# Substitutions in a nanobody against a DUF924 protein

The target was a DUF924 domain-containing protein from Alphaproteobacteria.

Target sequence: MSDVIERVLGFWFLPPEKTDADAAREIWFTSDPEFDCEVAERFMADYKKARRCRYDDLGQTAIGSVVLVIMLDQFPRNLFRGSAQAFATDARAREVADRALANGFDRELGTWQRMFLYLPFEHSEGFADQERSVALFTELGHAETLKYAISHRDIIQQFGRFPTRNAALGRINTAEERKFLKDFSEF

Starting nanobody, numbered sequentially along its chain: QVQLQESGGGLVQPGSSLRLSCAASGFTFSDYDMHWVRQAPGKGPEWVSSILSYLGAKNYATSVKGRFSISRDNPSKTLYLQMNSLRPEDSAVYYCAAGIFDPFNEGLLPNDYRGQGTQVTVSS

The predicted pose of the binder on its target:
């Protein structure tokens, strides 16, 4: 097993000998500056390698594909909050996920590994990708994550983009987006 | 009929603690992500904290992290906010809300339901 696979799996999913699996899964749903700093300390160099396509051979296996997607889709969100850089490798993450699905790799994965493999489609501003996301999360059969997939699809259906990204991307809010954002202005 | 009823606000000195409660009825409480949102006079609403229906995962605005603690009790359909080390800038009406929180990307989405609020005033 590649060194980077072991390091990402042990960090993101916890080691095989369990300590508190619920705490690790809780952190995935938590925006935590200390966790963000830990991602930076451990994985900034690996992200830069992934961004430069130096880990693309990880996409040849199911678990390698999950690790590569986490590096391209998840780590930038921890590393670059509030910046356009948080989204810079989203398209590459979708390409890795698309290839993994075409190879049937998701059939080799557990529920949470599948969830992270599918997230690049949920994070897309393309409506076709959002429809694919809802279909994938429906097949996953996990009601809570399907709720999030549907919410993302509905936002793209309504606005064609995620208004919550406009500030980071230097995009001007429409009047409708301003109304949507006014309910929750602090991020 | 859906109700969210906040209580526990008041006038306190800086450095004090308060515990807010929100009693929920009329919807399946355990299915919803629950939130505290606050609004100071002349300002827009500010998200404070969320607790997800799944795993009870907790999220905090940077301005309150380390001082505030959110919790929920699904059997009693009650949401709580423990507020410690209160500052004058914490003065606001605090609202309980039910909706979807997106921890991966988009943050808090528009609420399905919102309460009437409880006033917290921190006076120096």
């Amino acid at each position: 097993m590649s060194d980077v696979i072991e390091r990402v799996l042990g960090f993101w999913f916890l080691p095989p000998e369990k300590t508190d699996a619920d705490a690790a899964r809780e952190i995935w749903f938590t925006s935590d500056p200390e966790f963000d700093c830990e991602v930076a300390e451990r994985f900034m160099a690996d992200y830069k390698k992934a961004r430069r396509c130096r880990y693309d051979d990880l996409g040849q296996t199911a678990i390698g594909s999950v690790v590569l997607v986490i590096m391209l889709d998840q780590f930038p969100r921890n590393l670059f909050r509030g910046s356009a850089q948080a989204f810079a490798t989203d398209a590459r993450a979708r390409e890795v996920a698309d290839r993994a699905l075409a190879n049937g790799f998701d059939r080799e994965l557990g529920t949470w590994q599948r969830m992270f493999l599918y997230l690049p489609f949920e994070h897309s501003e393309g409506f076709a990708d959002q429809e694919r996301s809802v279909a994938l999360f429906t097949e996953l059969g996990h009601a809570e994550t399907l709720k999030y997939a549907i919410s993302h699809r509905d936002i793209i259906q309504q606005f064609g983009r995620f208004p919550t990204r406009n500030a980071a991307l230097g995009r001007i809010n429409t009047a409708e987006e301003r109304k949507f954002l006014k309910d929750f202005s602090e991020f | 009929q859906v109700q969210l009823q906040e209580s526990g606000g008041g006038l306190v000195q800086p450095g004090s603690s308060l515990r807010l409660s929100c009693a929920a009825s009329g919807f399946t409480f355990s299915d919803y992500d629950m939130h505290w949102v606050r609004q100071a006079p002349g300002k827009g609403p500010e998200w404070v904290s969320s607790i997800l229906s799944y795993l009870g995962a907790k999220n905090y605005a940077t301005s309150v992290k380390g001082r505030f603690s959110i919790s929920r009790d699904n059997p009693s359909k009650t949401l709580y906010l423990q507020m410690n080390s209160l500052r004058p800038e914490d003065s606001a009406v605090y609202y309980c809300a039910a909706g979807i929180f997106d921890p991966f990307n988009e943050g808090l989405l528009p609420n399905d339901y919102r309460g009437q609020g409880t006033q917290v005033t921190v006076s120096s």

All structures and effects on binding described here were computed, so they are plausible estimates rather than measurements.

## Trial 1: p.Tyr54Thr

The CDR2 substitution p.Tyr54Thr left predicted affinity about the same. Tyrosine had rested against target Phe29, Trp112, His142 and Glu144, whereas the smaller threonine reached only Phe29. The ring's extra contacts apparently added little in this setting. The starting design remained the incumbent, the best design so far.

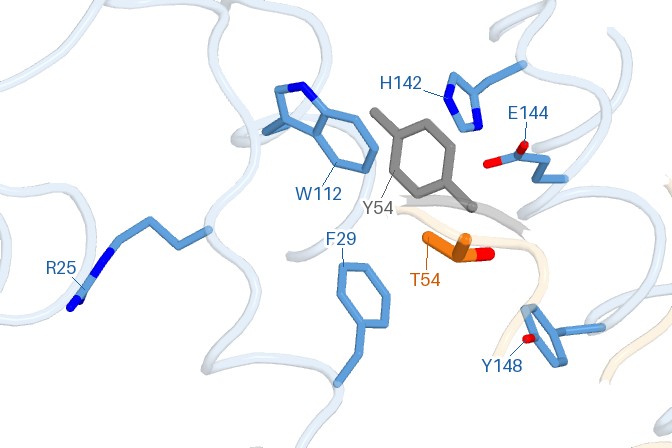
The p.Tyr54Thr substitution, with the old side chain gray, the new one orange, and target residues including Phe29, Trp112 and His142 blue. Dashes in these pictures mark polar contacts in a single prediction; the text follows the consensus of the predictions, so the two can differ.

## Trial 2: p.Asp33Asn/p.Leu108Asp

Together, p.Asp33Asn/p.Leu108Asp were predicted to diminish binding greatly. In the incumbent, CDR1 Asp33 hydrogen-bonded to target Tyr148, and CDR3 Leu108 lay against target Phe184. The variant could not be placed reliably on the target, so its contacts were unknown. Putting a carboxylate against an aromatic face may have been costly, but neither substitution was tested alone.

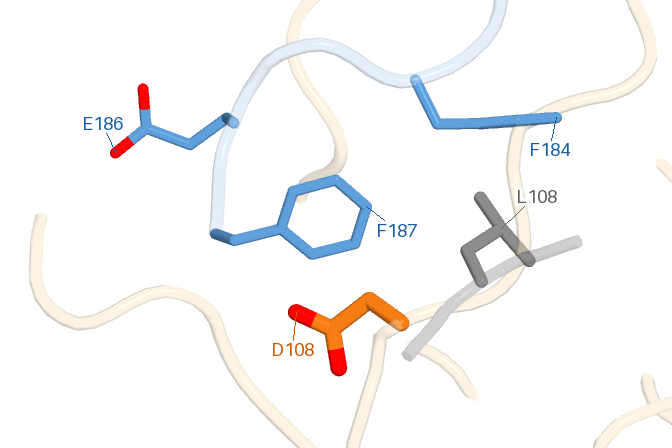
The p.Leu108Asp substitution near target Phe184, Glu186 and Phe187, with the variant superimposed on the incumbent's pose.

## Trial 3: p.Pro110Arg

Predicted affinity was higher with p.Pro110Arg in CDR3. Proline had touched target Phe180, while arginine lay against Ile155 in a target helix. Binder Leu109 gained contacts with target Ser151 and His152, although binder Ala57 lost target Phe29. Arginine formed no salt bridge here, so its long aliphatic stem, or release from proline's backbone constraint, may have helped the loop settle. This variant became the incumbent.

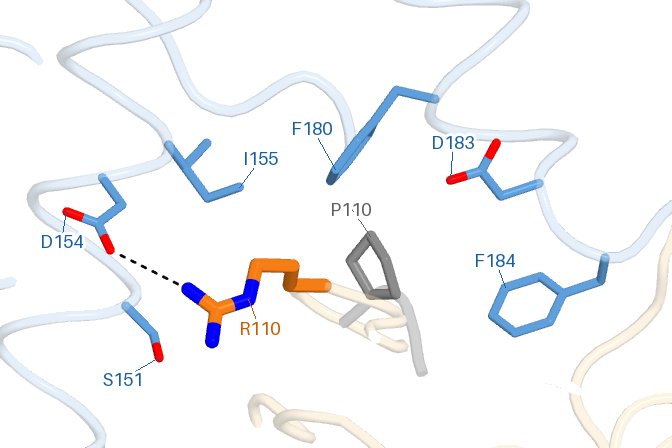
The p.Pro110Arg substitution among target residues including Ile155, Phe180 and Asp183.

## Trial 4: p.Ser53Arg/p.Tyr54Phe

The CDR2 pair p.Ser53Arg/p.Tyr54Phe made no appreciable difference to predicted binding. Serine's hydrogen bonds to target Glu144 and Lys147 gave way to an arginine salt bridge with Glu144 and contact with target Tyr148. Phenylalanine kept the ring's packing and also reached Tyr148, but lost the hydrogen bond to target His142. Gains and losses may have cancelled, and the pair was not retained.

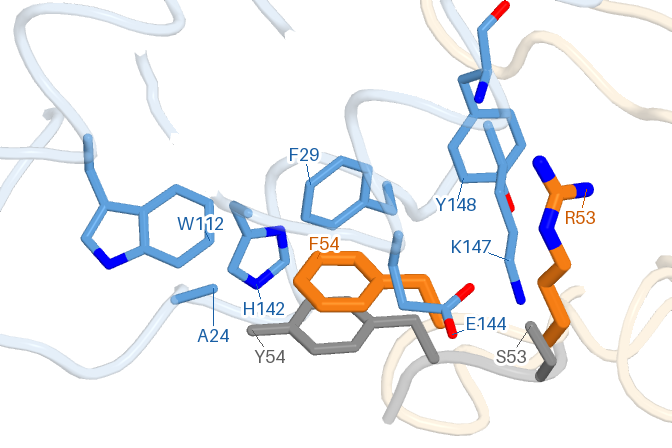
The p.Ser53Arg/p.Tyr54Phe pair with target residues including His142, Glu144, Lys147 and Tyr148.

## Trial 5: p.Leu109Glu/p.Arg110Lys

With p.Leu109Glu/p.Arg110Lys in CDR3, predicted affinity was far lower. Binder Leu109 had nestled among target Ser151, His152, Ile155 and Phe162, with binder Arg110 also against Ile155. No trustworthy arrangement emerged for the variant. Since lysine preserved the positive charge, glutamate in a partly hydrophobic site was the likelier cause, though the pairing left this unproven.

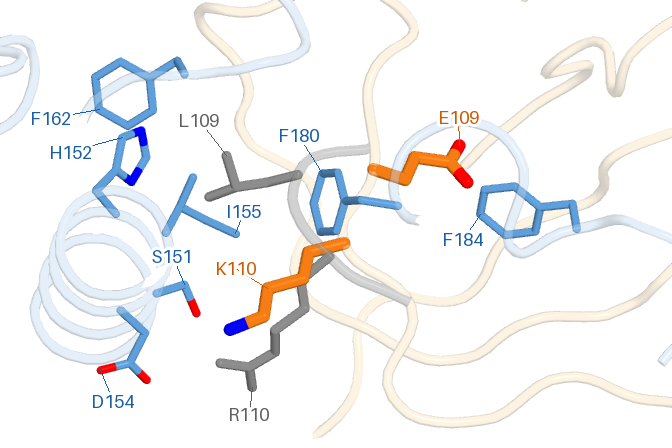
The p.Leu109Glu/p.Arg110Lys variant superimposed on the incumbent's pose, near target His152, Ile155 and Phe162.

## Trial 6: p.Asn111Leu

The substitution p.Asn111Leu, late in CDR3, was predicted to boost binding. Asparagine had touched only target Phe184, while leucine engaged both Phe184 and Phe187 in the target's C-terminal tail. A nonpolar side chain plausibly suited these rings better than an amide. The binder also shifted, bringing its framework Tyr95 against target Phe187, and its Asp102 and Phe104 against target Tyr148. The new incumbent carried Arg110 and Leu111.

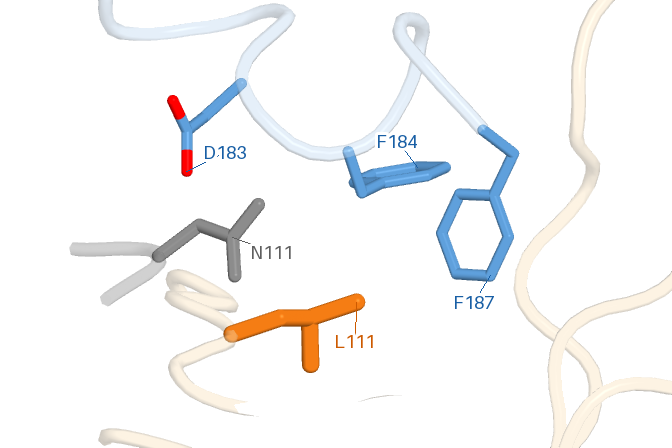
The p.Asn111Leu substitution beside target Asp183, Phe184 and Phe187.

## Trial 7: p.Asn59His

In CDR2, p.Asn59His sharply lowered predicted affinity. Like asparagine, histidine hydrogen-bonded to the backbone of target Phe29 and Ser31, and it added packing against both and target Thr30. Elsewhere, binder Asn105 lost contact with target His152. These changes did not explain so large a penalty.

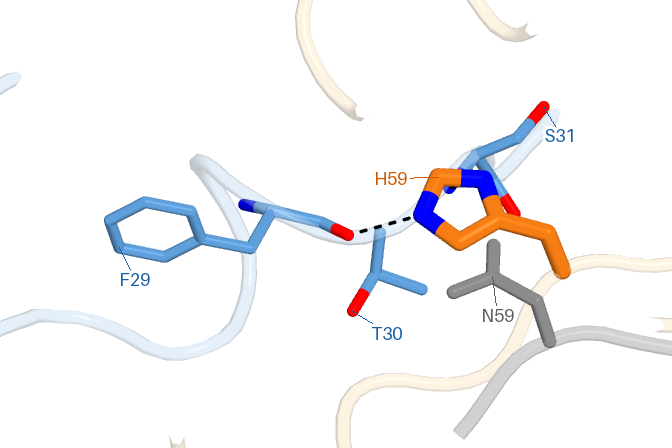
The p.Asn59His substitution alongside target Phe29, Thr30 and Ser31.

## Trial 8: p.Leu111His

Binding was predicted to diminish with p.Leu111His. Histidine kept leucine's contact with target Phe187 but exchanged target Phe184 for Asp183, to whose backbone it hydrogen-bonded. Binder Asp102, Pro103 and Phe104 also stopped packing against target Tyr148. The new polar bond seemingly could not repay the lost packing, and Leu111 stayed.

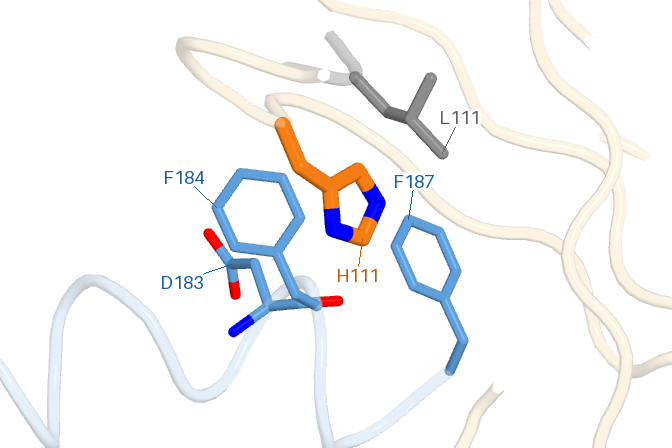
The p.Leu111His substitution with target Asp183, Phe184 and Phe187.

## Trial 9: p.Pro103Phe

The CDR3 substitution p.Pro103Phe gave lower predicted affinity. Phenylalanine retained proline's contacts with target Phe29 and Tyr148 and extended to target Met115 and Leu119. However, the binder shifted, losing the salt bridge from its Asp33 to target Lys147 and the contact from its Tyr95 to target Phe187. Compact, rigid proline may have positioned the loop better for the interface as a whole.

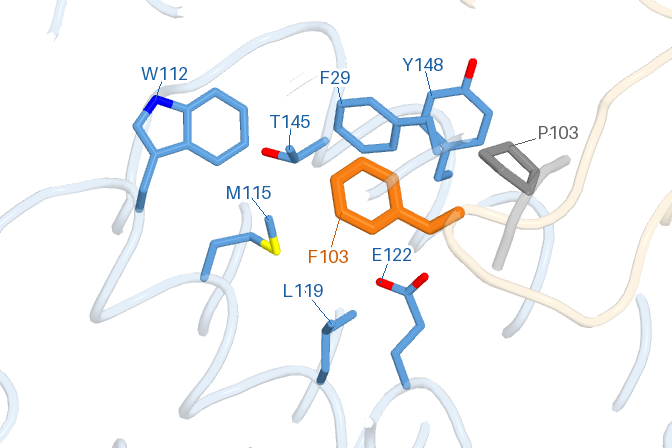
The p.Pro103Phe substitution among target residues including Phe29, Met115, Leu119 and Tyr148.

## Trial 10: p.Ser53Lys

Predicted binding was essentially unchanged by p.Ser53Lys. The CDR2 serine's hydrogen bond to target Glu144 became a salt bridge, while binder Asp33 lost its bridge to target Lys147. As in the arginine-containing variant, a positive charge here brought no net benefit, perhaps because pairing charges also strips water from them. The incumbent kept serine.

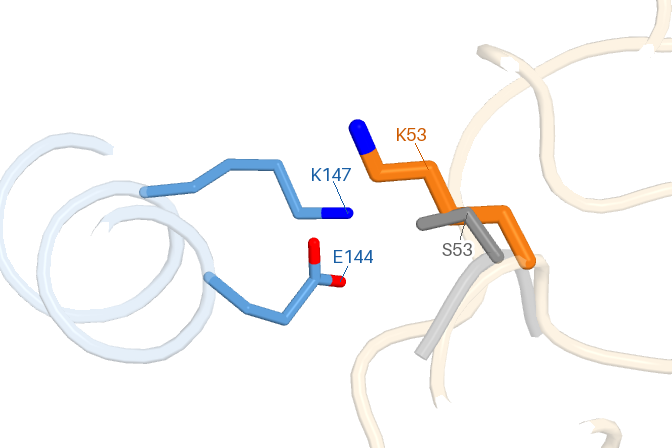
The p.Ser53Lys substitution near target Glu144 and Lys147.

## Trial 11: p.Phe101His

Introducing p.Phe101His into CDR3 was predicted to diminish binding. Both rings only grazed target Tyr148, so direct contacts offered no explanation. Elsewhere, binder Asp102 approached the similarly charged target Glu122, and binder Asp33 and Ser53 lost bonds to target Lys147 and Glu144, respectively. Phenylalanine may have contributed indirectly by supporting the loop's shape.

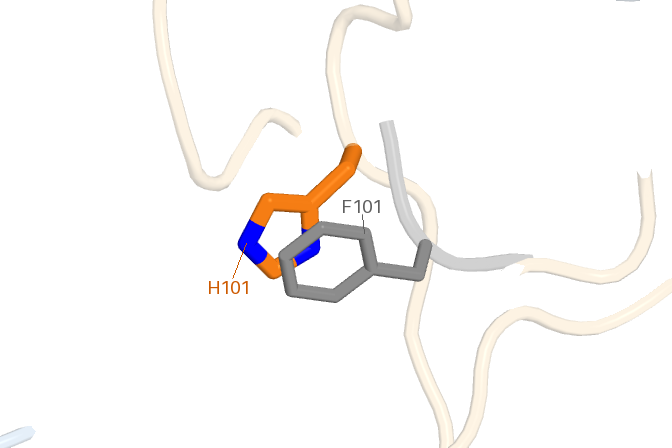
The p.Phe101His substitution, with no target residue near enough to be drawn.

## Trial 12: p.Asn105Phe

Predicted affinity fell with p.Asn105Phe. This CDR3 asparagine had contacted target His152 and Thr164, hydrogen-bonding to the latter. Phenylalanine, whose side chain cannot make that bond, lay against target Phe87 instead. Neighbouring binder Phe104 also lost its backbone bond to His152 and its packing against target Tyr148, suggesting that asparagine helped anchor this stretch.

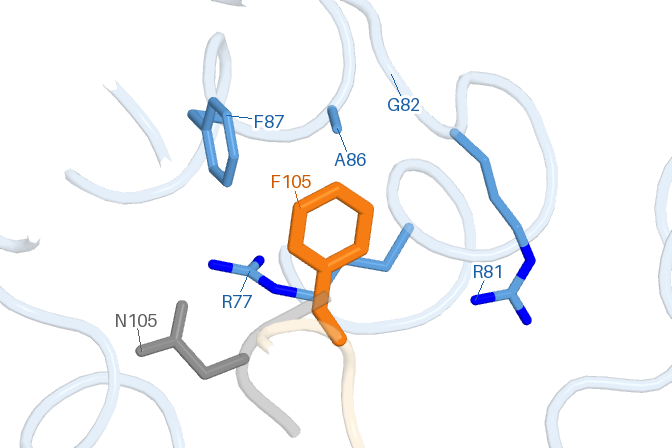
The p.Asn105Phe substitution near target Arg77, Arg81 and Phe87, with the old binder superimposed on the new pose.

## Trial 13: p.Asn105Ile/p.Leu111Phe

The CDR3 combination p.Asn105Ile/p.Leu111Phe was predicted to diminish binding severely. Isoleucine lost asparagine's hydrogen bond to target Thr164 and merely brushed target Arg77, Phe87 and His152. Phenylalanine kept leucine's contact with target Phe184 but not Phe187. Both sites gave up interactions, so the penalty could not be assigned to either alone.

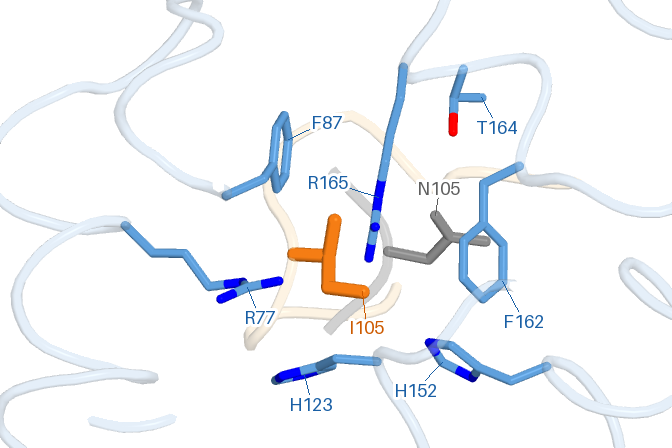
The p.Asn105Ile substitution with target residues including Arg77, Phe87, His152 and Thr164.

## Trial 14: p.Ile100Glu

With p.Ile100Glu in CDR3, predicted affinity was much lower. Isoleucine had rested on Lys147 and Tyr148 along a target helix. Glutamate hydrogen-bonded to target Ser151 instead and formed no salt bridge with Lys147, while binder Asp33 lost its own bridge to that lysine. The site probably needed nonpolar cover despite the nearby positive charge.

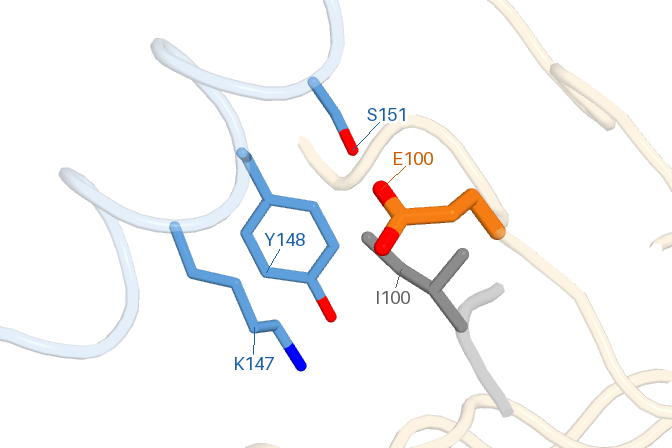
The p.Ile100Glu substitution beside target Lys147, Tyr148 and Ser151.

## Trial 15: p.Tyr54Ile/p.Gly56Glu

The CDR2 pair p.Tyr54Ile/p.Gly56Glu was predicted to boost binding greatly. Isoleucine preserved tyrosine's packing against target Phe29, Trp112, His142 and Glu144, but lost target Ala24 and the hydrogen bond to His142. Glutamate, like glycine before it, scarcely reached target Glu26.

Elsewhere, binder Asp31 and Asp33 gained hydrogen bonds to target Lys147 and Tyr148, respectively. Binder Leu55 met target Arg25, while binder Leu52 left target Phe29. The loops may have settled more favorably, but the contacts did not clearly explain the size of the gain, and neither substitution was isolated. Both were carried forward.

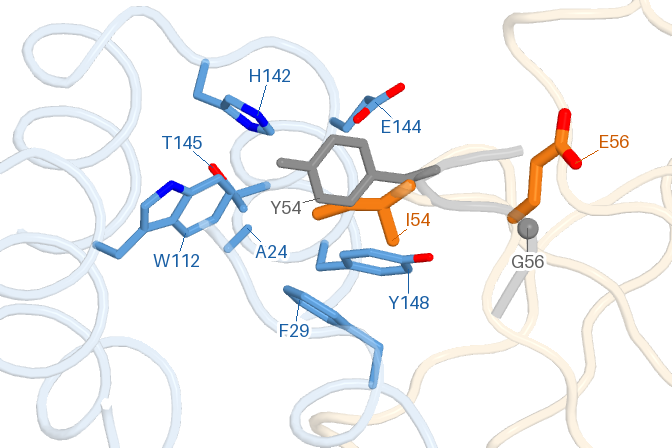
The p.Tyr54Ile/p.Gly56Glu pair with target residues including Phe29, Trp112, His142 and Glu144.

## The resulting design: p.Tyr54Ile/p.Gly56Glu/p.Pro110Arg/p.Asn111Leu

This last incumbent was the best overall, with a confidently modelled interface and far higher predicted affinity than the start. In its complex, binder Arg110 had left target Ile155, forming a salt bridge with target Asp183 and a hydrogen bond to the backbone of target Phe180.

Final sequence: QVQLQESGGGLVQPGSSLRLSCAASGFTFSDYDMHWVRQAPGKGPEWVSSILSILEAKNYATSVKGRFSISRDNPSKTLYLQMNSLRPEDSAVYYCAAGIFDPFNEGLLRLDYRGQGTQVTVSS

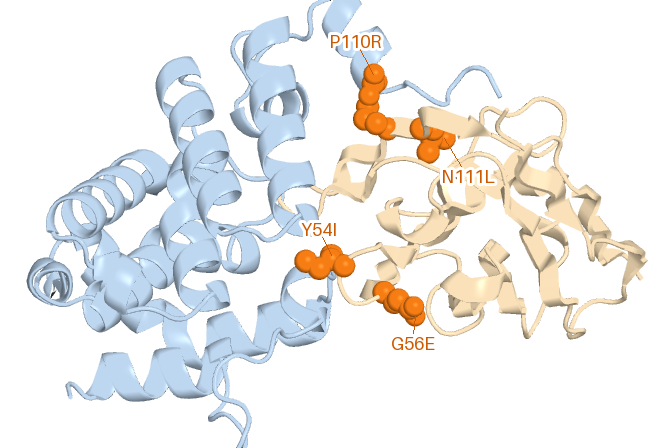
The whole final complex, with the target pale blue, the binder pale orange, and side chains differing from the start as orange spheres.

## What this target wants from a binder

The predictions favored nonpolar CDR3 side chains against the target's aromatic surfaces. Binder Ile100, Pro103 and Phe104 together covered target Tyr148, Phe29 and the Met115 and Leu119 patch. Binder Leu108, Leu109 and Leu111 covered the tail's Phe180, Phe184 and Phe187, helped by the framework. Single substitutions supported leucine over asparagine or histidine at binder position 111, arginine over proline at 110, and keeping Phe101 despite its minimal contact.

They also favored small polar anchors: binder Asn59 against the target backbone, Asn105 at target Thr164, and probably Asp33 at target Lys147 and Tyr148. In CDR2, Ile54 and Glu56 were favored as a pair, position 54 did not require an aromatic ring, and a positive charge at 53 offered no evident advantage.

The predictions argued against an acidic residue at binder position 100 and, less certainly, at 108 and 109. They likewise disfavored histidine at 59 and phenylalanine at 103, although both added local contacts, and hydrophobic replacements for the hydrogen-bonding Asn105.